# Mutations in a minibinder against a conserved Coprothermobacter protein

The starting design was a 94-residue minibinder that laid its first and fourth helices against a largely helical face of the target, a conserved protein from Coprothermobacter.

Target sequence, possibly a single domain: MDSTKDRVLKNLRRIDGQIRGIESMISEGRSCSEILYQIVAAREALKRVGVEIAKQHICQRTSEGEDMEQEIEKIIKIIASLS

Starting binder: DDLLIELAYPLLEEAKKRTNNKKMVKDLEEIIAKLAALKAKGEKLSPKDKKEYEKKLKKYAKGSSPQIKYMIIFYLKMLKLFNGDDEEEEEEEN

Computed backbone of the complex, before any changes:
Amino acid sequence: MDSTKDRVLKNLRRIDGQIRGIESMISEGRSCSEILYQIVAAREALKRVGVEIAKQHICQRTSEGEDMEQEIEKIIKIIASLS
Amino acid sequence: DDLLIELAYPLLEEAKKRTNNKKMVKDLEEIIAKLAALKAKGEKLSPKDKKEYEKKLKKYAKGSSPQIKYMIIFYLKMLKLFNGDDEEEEEEEN
Repeated sequence: MDSTKDRVLKNLRRIDGQIRGIESMISEGRSCSEILYQIVAAREALKRVGVEIAKQHICQRTSEGEDMEQEIEKIIKIIASLS
Repeated sequence: DDLLIELAYPLLEEAKKRTNNKKMVKDLEEIIAKLAALKAKGEKLSPKDKKEYEKKLKKYAKGSSPQIKYMIIFYLKMLKLFNGDDEEEEEEEN
């Protein structure tokens, strides 16, 4: 990541807003289903942030090494577990 | 919703911008499309196709710039894990 204008940070700030919205819904006594739908939406938004972080990491690598291959394998396993 | 497939397509688009090797791009597109179709059907990749795809990817990795090689390593690792963790037990015949 190279700046505060990065797509990842912008999306995380949006998710912060979603979480604060969930807090407000709970405080207001909104229905369980309304709150749960918003939790699902926040979860999906986080999954997309994870994919973008992985993409940027992979696309920005210019060095080689056995440690790099092991890192990619870890990233792939983590991304697969988020599904 | 397969997040690895979702990651594979944007990486292909970046590879297209960074290489003139049209045969490599076509092979990557075909591999990704095959894996996506198998995943949608809940099917496994045959040992024959897995060997073929690995051979192509390894050849391209050797002949590519570091950036492209790193992206190809992603596809190699994705391919290795496609049938699941028990692939190493030769359930599919290595």

Binder helix 1 ran along the target from Lys47 to Cys59, and its first turn also met the target's C-terminal end. Helix 4 covered the stretch from target Ile58, through a loop, to Ile76. All structures and effects on binding were computed, and none has been tested experimentally.

## Round 1: L11Y and I73E

Binder Leu11 lay against target Lys55 and Ile58, and binder Ile73 against target Glu69 and Ile72. With both mutated, predicted binding was much weaker, and the starting design remained the current lead. The variant could not be placed reliably on the target. Tyrosine may have been too bulky, or the new glutamate may have been repelled by target Glu69.

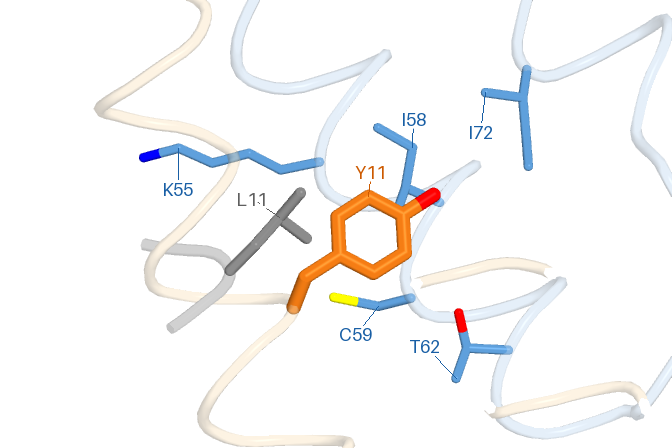
L11Y beside target Lys55, Ile58 and Cys59, with the old side chain in gray, the new one in orange and target residues in blue. Throughout, dashed lines are the polar contacts of just the one model drawn; some don't hold up in repeat predictions, and the text doesn't count them.

## Round 2: L7M and K69L

Binder Leu7 sat on target Val51, Ala54 and Lys55, while binder Lys69 formed a salt bridge with target Glu64. Predicted affinity decreased sharply, and the pair was dropped. No dependable bound structure emerged. Exchanging a branched leucine for a more flexible methionine could have loosened the fit, and removing the lysine's charge could have added to the cost.

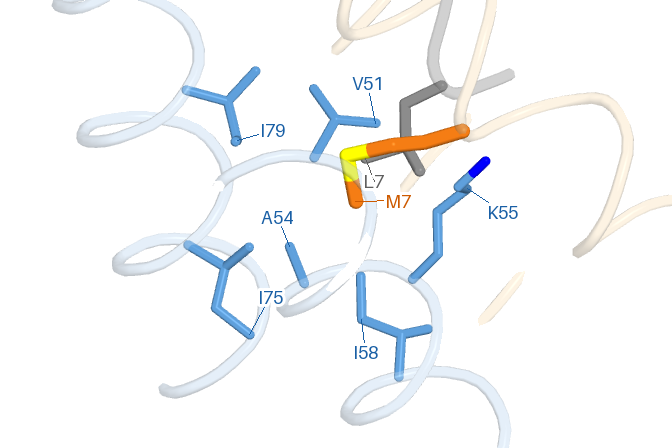
L7M among target Val51, Ala54, Lys55 and Ile58.

## Round 3: D1L and Y70V

Binder Asp1 lay near the like-charged target Glu44, and binder Tyr70 contacted target Ile58, Arg61, Met68 and Ile72. These mutations were expected to hurt badly and were not kept. The binding mode became uncertain. Valine probably filled too little of the tyrosine's space, outweighing any relief of charge repulsion at the N-terminus.

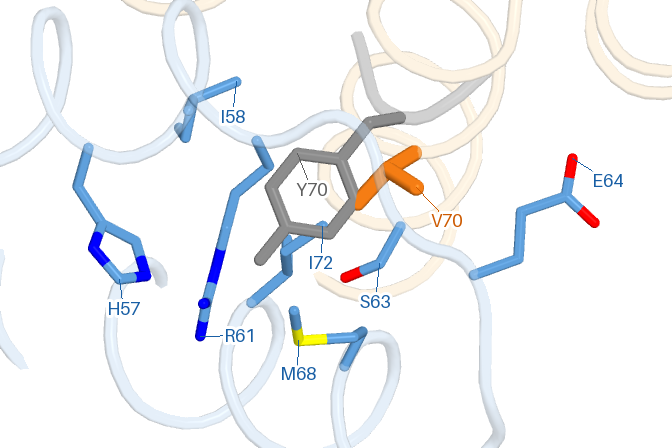
Y70V, overlaid on the earlier design's pose, with target Ile58, Arg61, Met68 and Ile72.

## Round 4: D2Q and M71L

Binder Asp2 only grazed target Ser83, whereas binder Met71 rested on target Cys59. The combination was predicted to be very harmful, leaving the current lead unchanged. No trustworthy contacts could be assigned. Leucine, which branches closer to the backbone, may have fitted poorly where the slender methionine lay, although its effect was not isolated.

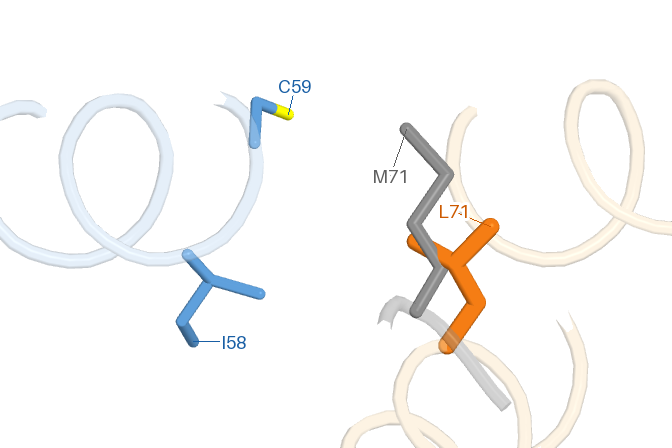
M71L next to target Ile58 and Cys59.

## Round 5: L4N and Y70I

Binder Leu4 touched target Ile76 and Ile79, and binder Tyr70 lay among target Ile58, Arg61, Met68 and Ile72. Predicted binding was stronger, and this variant became the current lead.

Asn4 kept both neighbors and added a hydrogen bond to the backbone of target Ile76. Ile70 settled against target Arg61, Thr62 and Met68, while binder Phe74 reached target Ile72. Binder Gln67 lost its hydrogen bond to the backbone of target Cys59, and binder Lys77 left target Ile76. The gain may have come from the new polar anchor, from a more compact side chain beside the target loop, or from both.

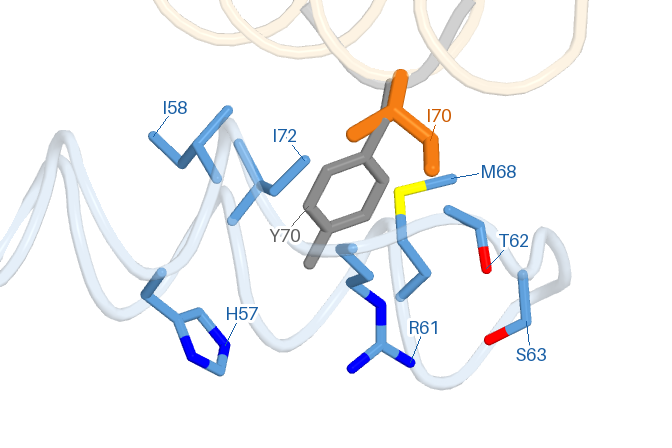
Y70I with target Ile58, Arg61, Thr62, Met68 and Ile72.

## Round 6: I70L and L81Q

In the current lead, binder Ile70 met target Arg61, Thr62 and Met68, and binder Leu81 met target Ile76 and Lys77. Mutating both greatly decreased predicted affinity, so neither change was retained. The complex could not be modeled with confidence. Leucine's different branching may have suited the loop poorly, or glutamine may have given up useful nonpolar contact.

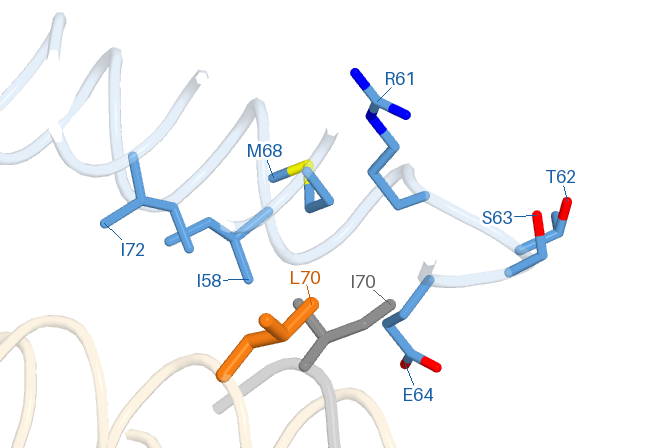
I70L near target Arg61, Thr62 and Met68.

## Round 7: D1V, L3F and E14K

Binder Asp1 brushed target Ser83. Binder Leu3 nestled among target Lys47, Val51, Leu82 and Ser83, and binder Glu14 touched target Cys59. Predicted binding was far weaker, and the variant was discarded. Its position on the target was unresolved. Phenylalanine could have crowded the leucine's site, and a lysine at position 14 could have been repelled by target Lys55.

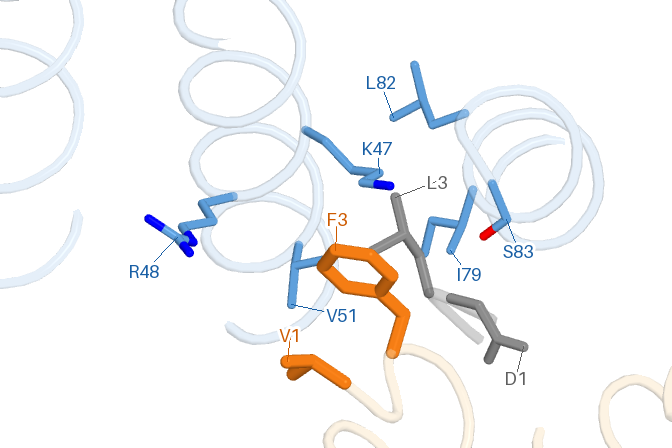
L3F and D1V with target Lys47, Val51, Leu82 and Ser83.

## Round 8: I73T, L76I and L81F

Binder Ile73 contacted target Met68, Glu69 and Ile72, binder Leu76 had no persistent partner, and binder Leu81 lay on target Ile76 and Lys77. Together the mutations were expected to help, and all were carried forward.

Thr73 kept the same neighbors, and binder Ile76 stayed off the interface. Phe81 extended its reach to target Glu73, and binder Pro66 gained contact with target Glu64. The ring plausibly covered more of the target helix, while threonine may have suited a partly polar site. Their separate contributions were unknown.

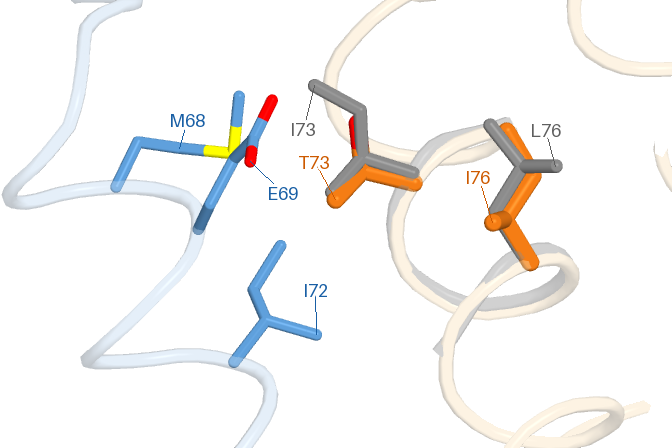
I73T and L76I with target Met68, Glu69 and Ile72.

## Round 9: P10Q and F81Y

Binder Pro10 leaned on target Lys55, and binder Phe81 on target Glu73, Ile76 and Lys77. Predicted affinity increased, making this variant the current lead.

Gln10 stayed against target Lys55. Tyr81 hydrogen-bonded to target Glu73 and still touched target Lys77, though no longer Ile76. Binder Lys77 gained a salt bridge to target Glu69. Meanwhile, binder Arg18 lost its hydrogen bond to the backbone of target Cys59, and target Glu64 lost its packing with binder Pro66 and its salt bridge with binder Lys69. Removing a proline may have steadied helix 1, and the new polar contacts may also have contributed.

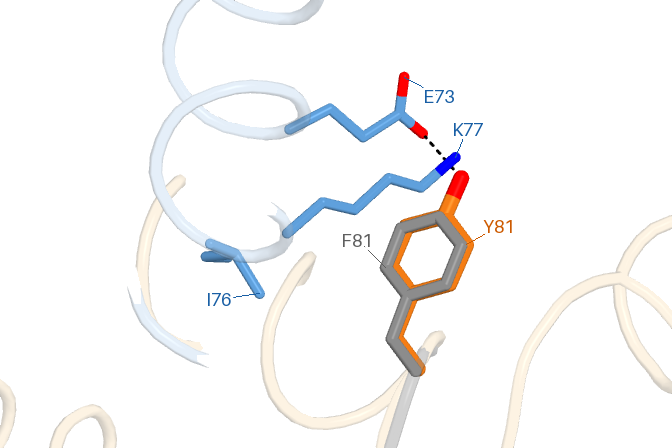
F81Y beside target Glu73, Ile76 and Lys77.

## Round 10: E54R and P66V

Binder Glu54, on helix 3, made no lasting contact, and binder Pro66 only skimmed target Thr62 and Glu64. The pair was predicted to be harmless but offered no clear gain, so the current lead stood. Both new residues were as peripheral as the old, which probably explained the result. Binder Lys69 traded packing for a salt bridge with target Glu64, and binder Met71 lost contact with target Cys59.

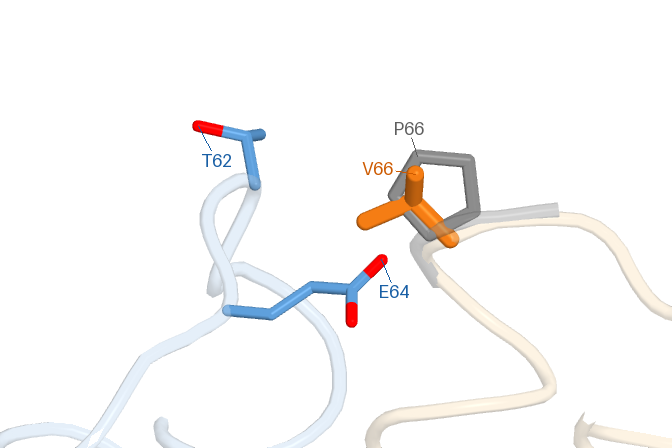
P66V near target Thr62 and Glu64.

## Round 11: Y81F and E90A

Binder Tyr81 lay on target Glu73 and Lys77 and hydrogen-bonded to the glutamate, while binder Glu90, in the tail, had no regular partner. Predicted binding was essentially unchanged, and the current lead was retained. Phe81 preserved the packing without the hydrogen bond, and Ala90 remained unengaged. The ring thus seemed to matter more than its hydroxyl, which indirectly suggested a role for P10Q in round 9.

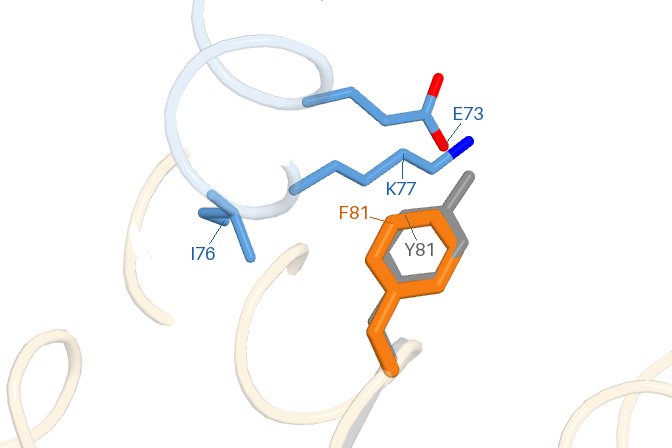
Y81F with target Glu73, Ile76 and Lys77.

## Round 12: D2H and M78S

Binder Asp2 and Met78 made only glancing contact with target Ser83 and Ile76, respectively. Predicted affinity decreased, and the mutations were set aside. His2 and Ser78 made the same faint contacts, so the interface did not explain the loss. Serine's low helix propensity might have unsettled helix 4.

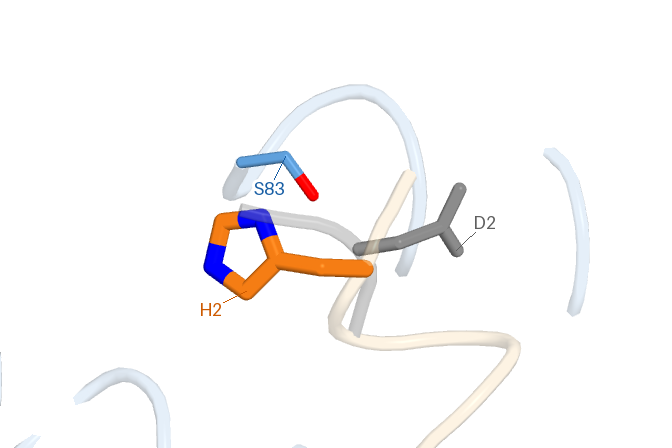
D2H beside target Ser83.

## Round 13: E6K and L7F

Binder Glu6 lay at the edge of target Val51, and binder Leu7 sat on target Val51, Ala54 and Lys55. The variant was rejected because its predicted binding was much weaker.

Phe7 additionally reached target Ile58 and Ile79, but binder Gln10 and Leu11 both came away from target Lys55. The larger ring may have wedged helix 1 out of its seat despite touching more residues. Lys6 also brought a positive charge close to target Arg48, a possible source of repulsion.

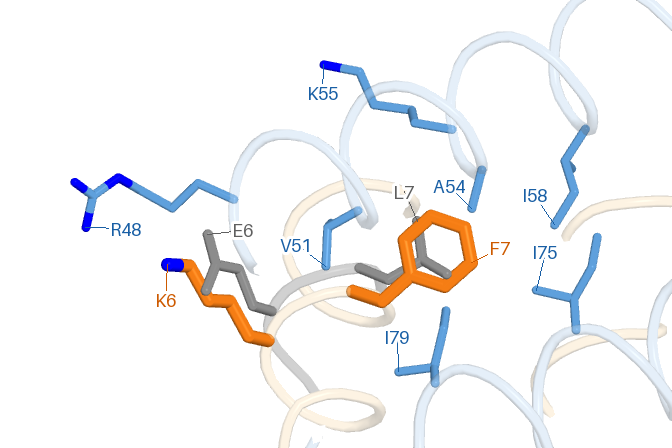
L7F and E6K with target Arg48, Val51, Lys55, Ile58 and Ile79.

## Round 14: L3F and M78I

Binder Leu3 occupied the site formed by target Lys47, Val51, Leu82 and Ser83, with a backbone hydrogen bond to the serine. Binder Met78 scarcely reached target Ile76. The mutations were predicted to be harmful and were not adopted.

Phe3 kept the leucine's contacts, and binder Ile78 and Lys77 now pressed against target Ile76. The contacts therefore offered no clear cause, although a poorly fitting ring or a β-branched residue within helix 4 could have been responsible.

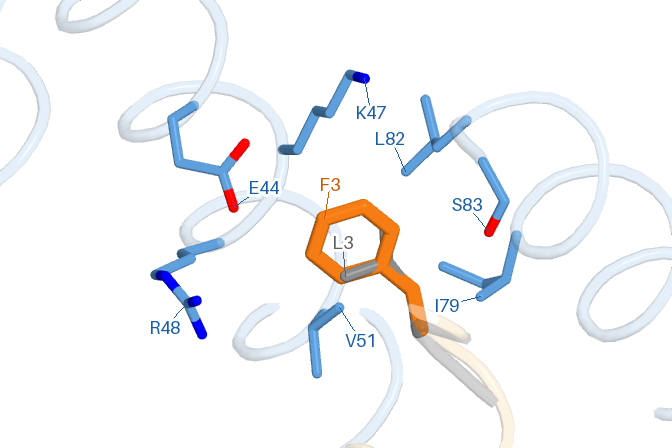
L3F among target Lys47, Val51, Leu82 and Ser83.

## Round 15: N4F, K77H and K80N

Binder Asn4 touched target Ile76 and Ile79 and hydrogen-bonded to the backbone of the former. Binder Lys77 formed salt bridges with target Glu69 and Glu73, and binder Lys80 with target Glu73. Predicted affinity decreased steeply, and the current lead stayed in place.

Phe4 retained only the packing against target Ile76. His77 hydrogen-bonded to target Glu69, Asn80 disengaged, and binder Tyr81 shifted its packing from target Glu73 to Ile76. Losing the salt bridges together with the backbone hydrogen bond was the likely cause.

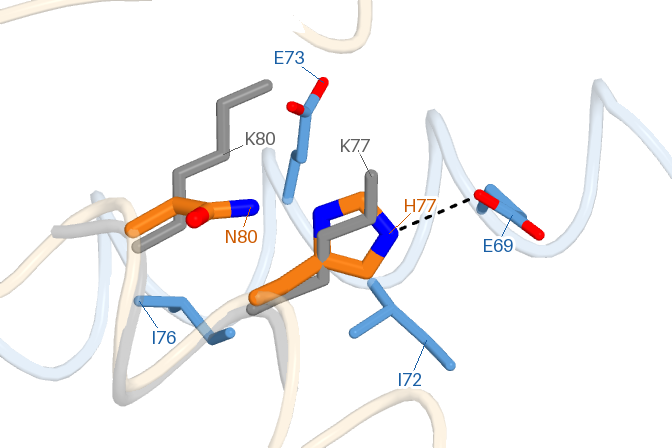
K77H and K80N with target Glu69, Ile72, Glu73 and Ile76.

## Round 16: D2E, L3G and P66V

Binder Asp2 lightly touched target Ser83, as binder Pro66 did target Thr62 and Glu64. Binder Leu3 lay among target Lys47, Val51, Leu82 and Ser83. This set was expected to hurt and went no further.

Gly3 lost the close packing and the backbone hydrogen bond, and binder Met71 left target Cys59. Binder Glu2 and Lys69 gained salt bridges to target Lys47 and Glu64, respectively, while binder Val66 met target Ser63 and binder Glu6 met target Val51. These additions apparently could not make up for the missing leucine.

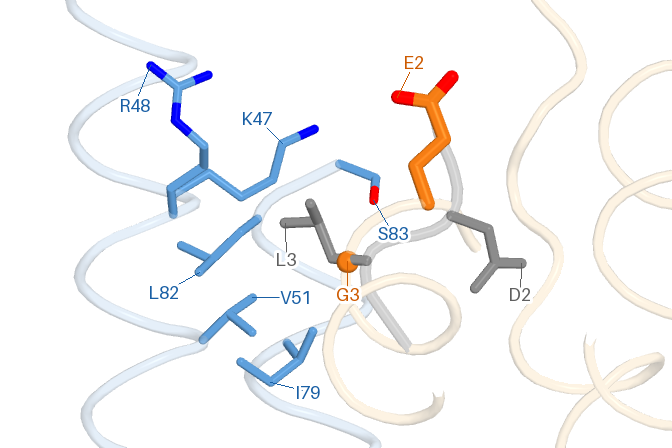
L3G and D2E near target Lys47, Val51, Leu82 and Ser83.

## Round 17: L7W and I70V

Binder Leu7 contacted target Val51, Ala54 and Lys55, and binder Ile70 contacted target Arg61, Thr62 and Met68. Far weaker predicted binding ruled the variant out. No reliable arrangement was obtained. In line with earlier rounds, tryptophan was probably too large for its site, and valine may have been too small for its own.

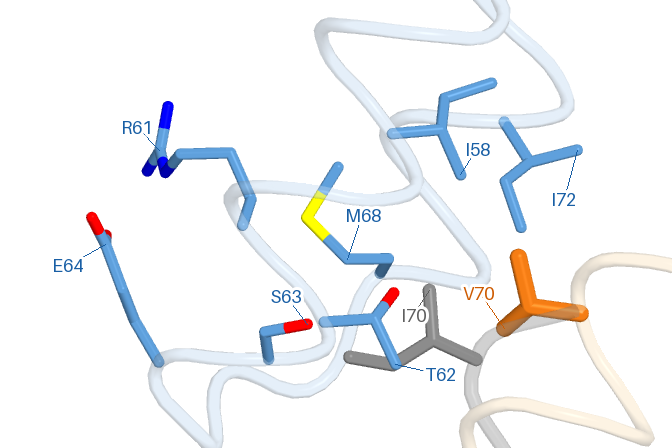
I70V beside target Arg61, Thr62 and Met68.

## Round 18: F74I and K80L

Binder Phe74 lay across target Ile58, Ile72 and Ile76, and binder Lys80 paired with target Glu73. Predicted affinity decreased, and the current lead was kept.

Ile74 touched the same isoleucines, but Leu80 found no stable partner. Binder Lys77 also lost its salt bridge to target Glu73, and binder Thr73 parted from target Glu69. The loss of charge pairing was a plausible cause, perhaps compounded by thinner coverage of the isoleucines.

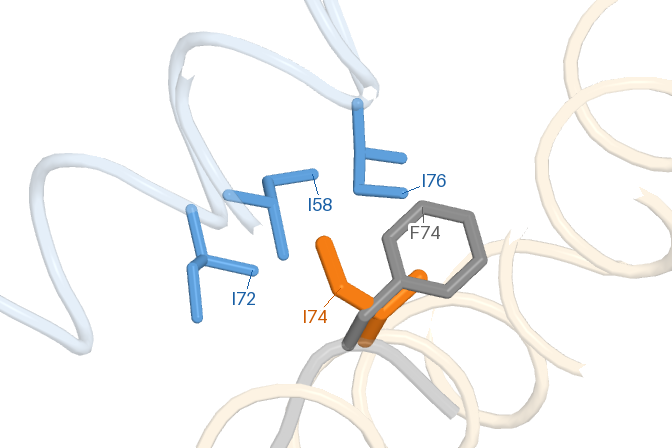
F74I against target Ile58, Ile72 and Ile76.

## The final design and what the target favors

The best design came from round 9. It carried L4N, P10Q, Y70I, I73T, L76I and L81Y, and its predicted binding was much stronger than that of the starting design, with a confidently modeled interface.

Final binder: DDLNIELAYQLLEEAKKRTNNKKMVKDLEEIIAKLAALKAKGEKLSPKDKKEYEKKLKKYAKGSSPQIKIMITFYIKMLKYFNGDDEEEEEEEN

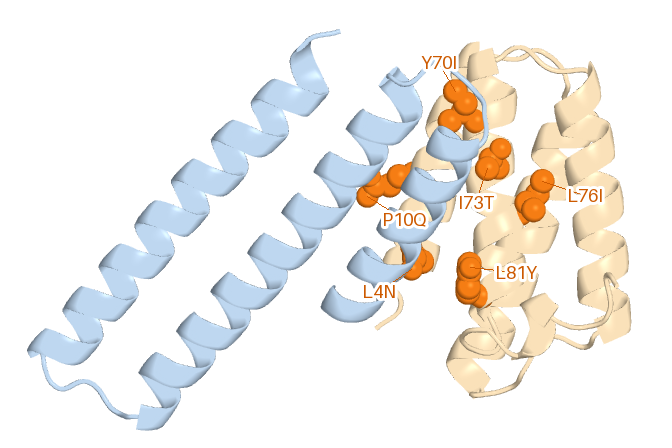
The final complex, with the target in pale blue, the binder in pale orange and side chains that differ from the start as orange spheres.

Because mutations always came in groups, preferences at single positions remained inferences. On binder helix 1, the predictions favored leucines at positions 3, 7 and 11, along the target surface around Val51, Ala54 and Ile58. They also favored asparagine at position 4, able to bond to the target backbone, and glutamine over proline at position 10.

On helix 4, they favored Ile70 beside the target loop, Met71 on target Cys59, Thr73 at a partly polar edge, and Phe74 over the target's isoleucines. Binder Lys77 and Lys80 complemented the acidic patch of target Glu69 and Glu73, and either tyrosine or phenylalanine served at position 81.

The predictions argued against aromatic residues at binder positions 3, 7 and 11, glycine at 3, methionine at 7, valine or leucine at 70, and loss of positive charge at 77 and 80. Overall, they favored nonpolar side chains of matching size bordered by complementary charges, since extra contacts alone did not ensure stronger predicted binding.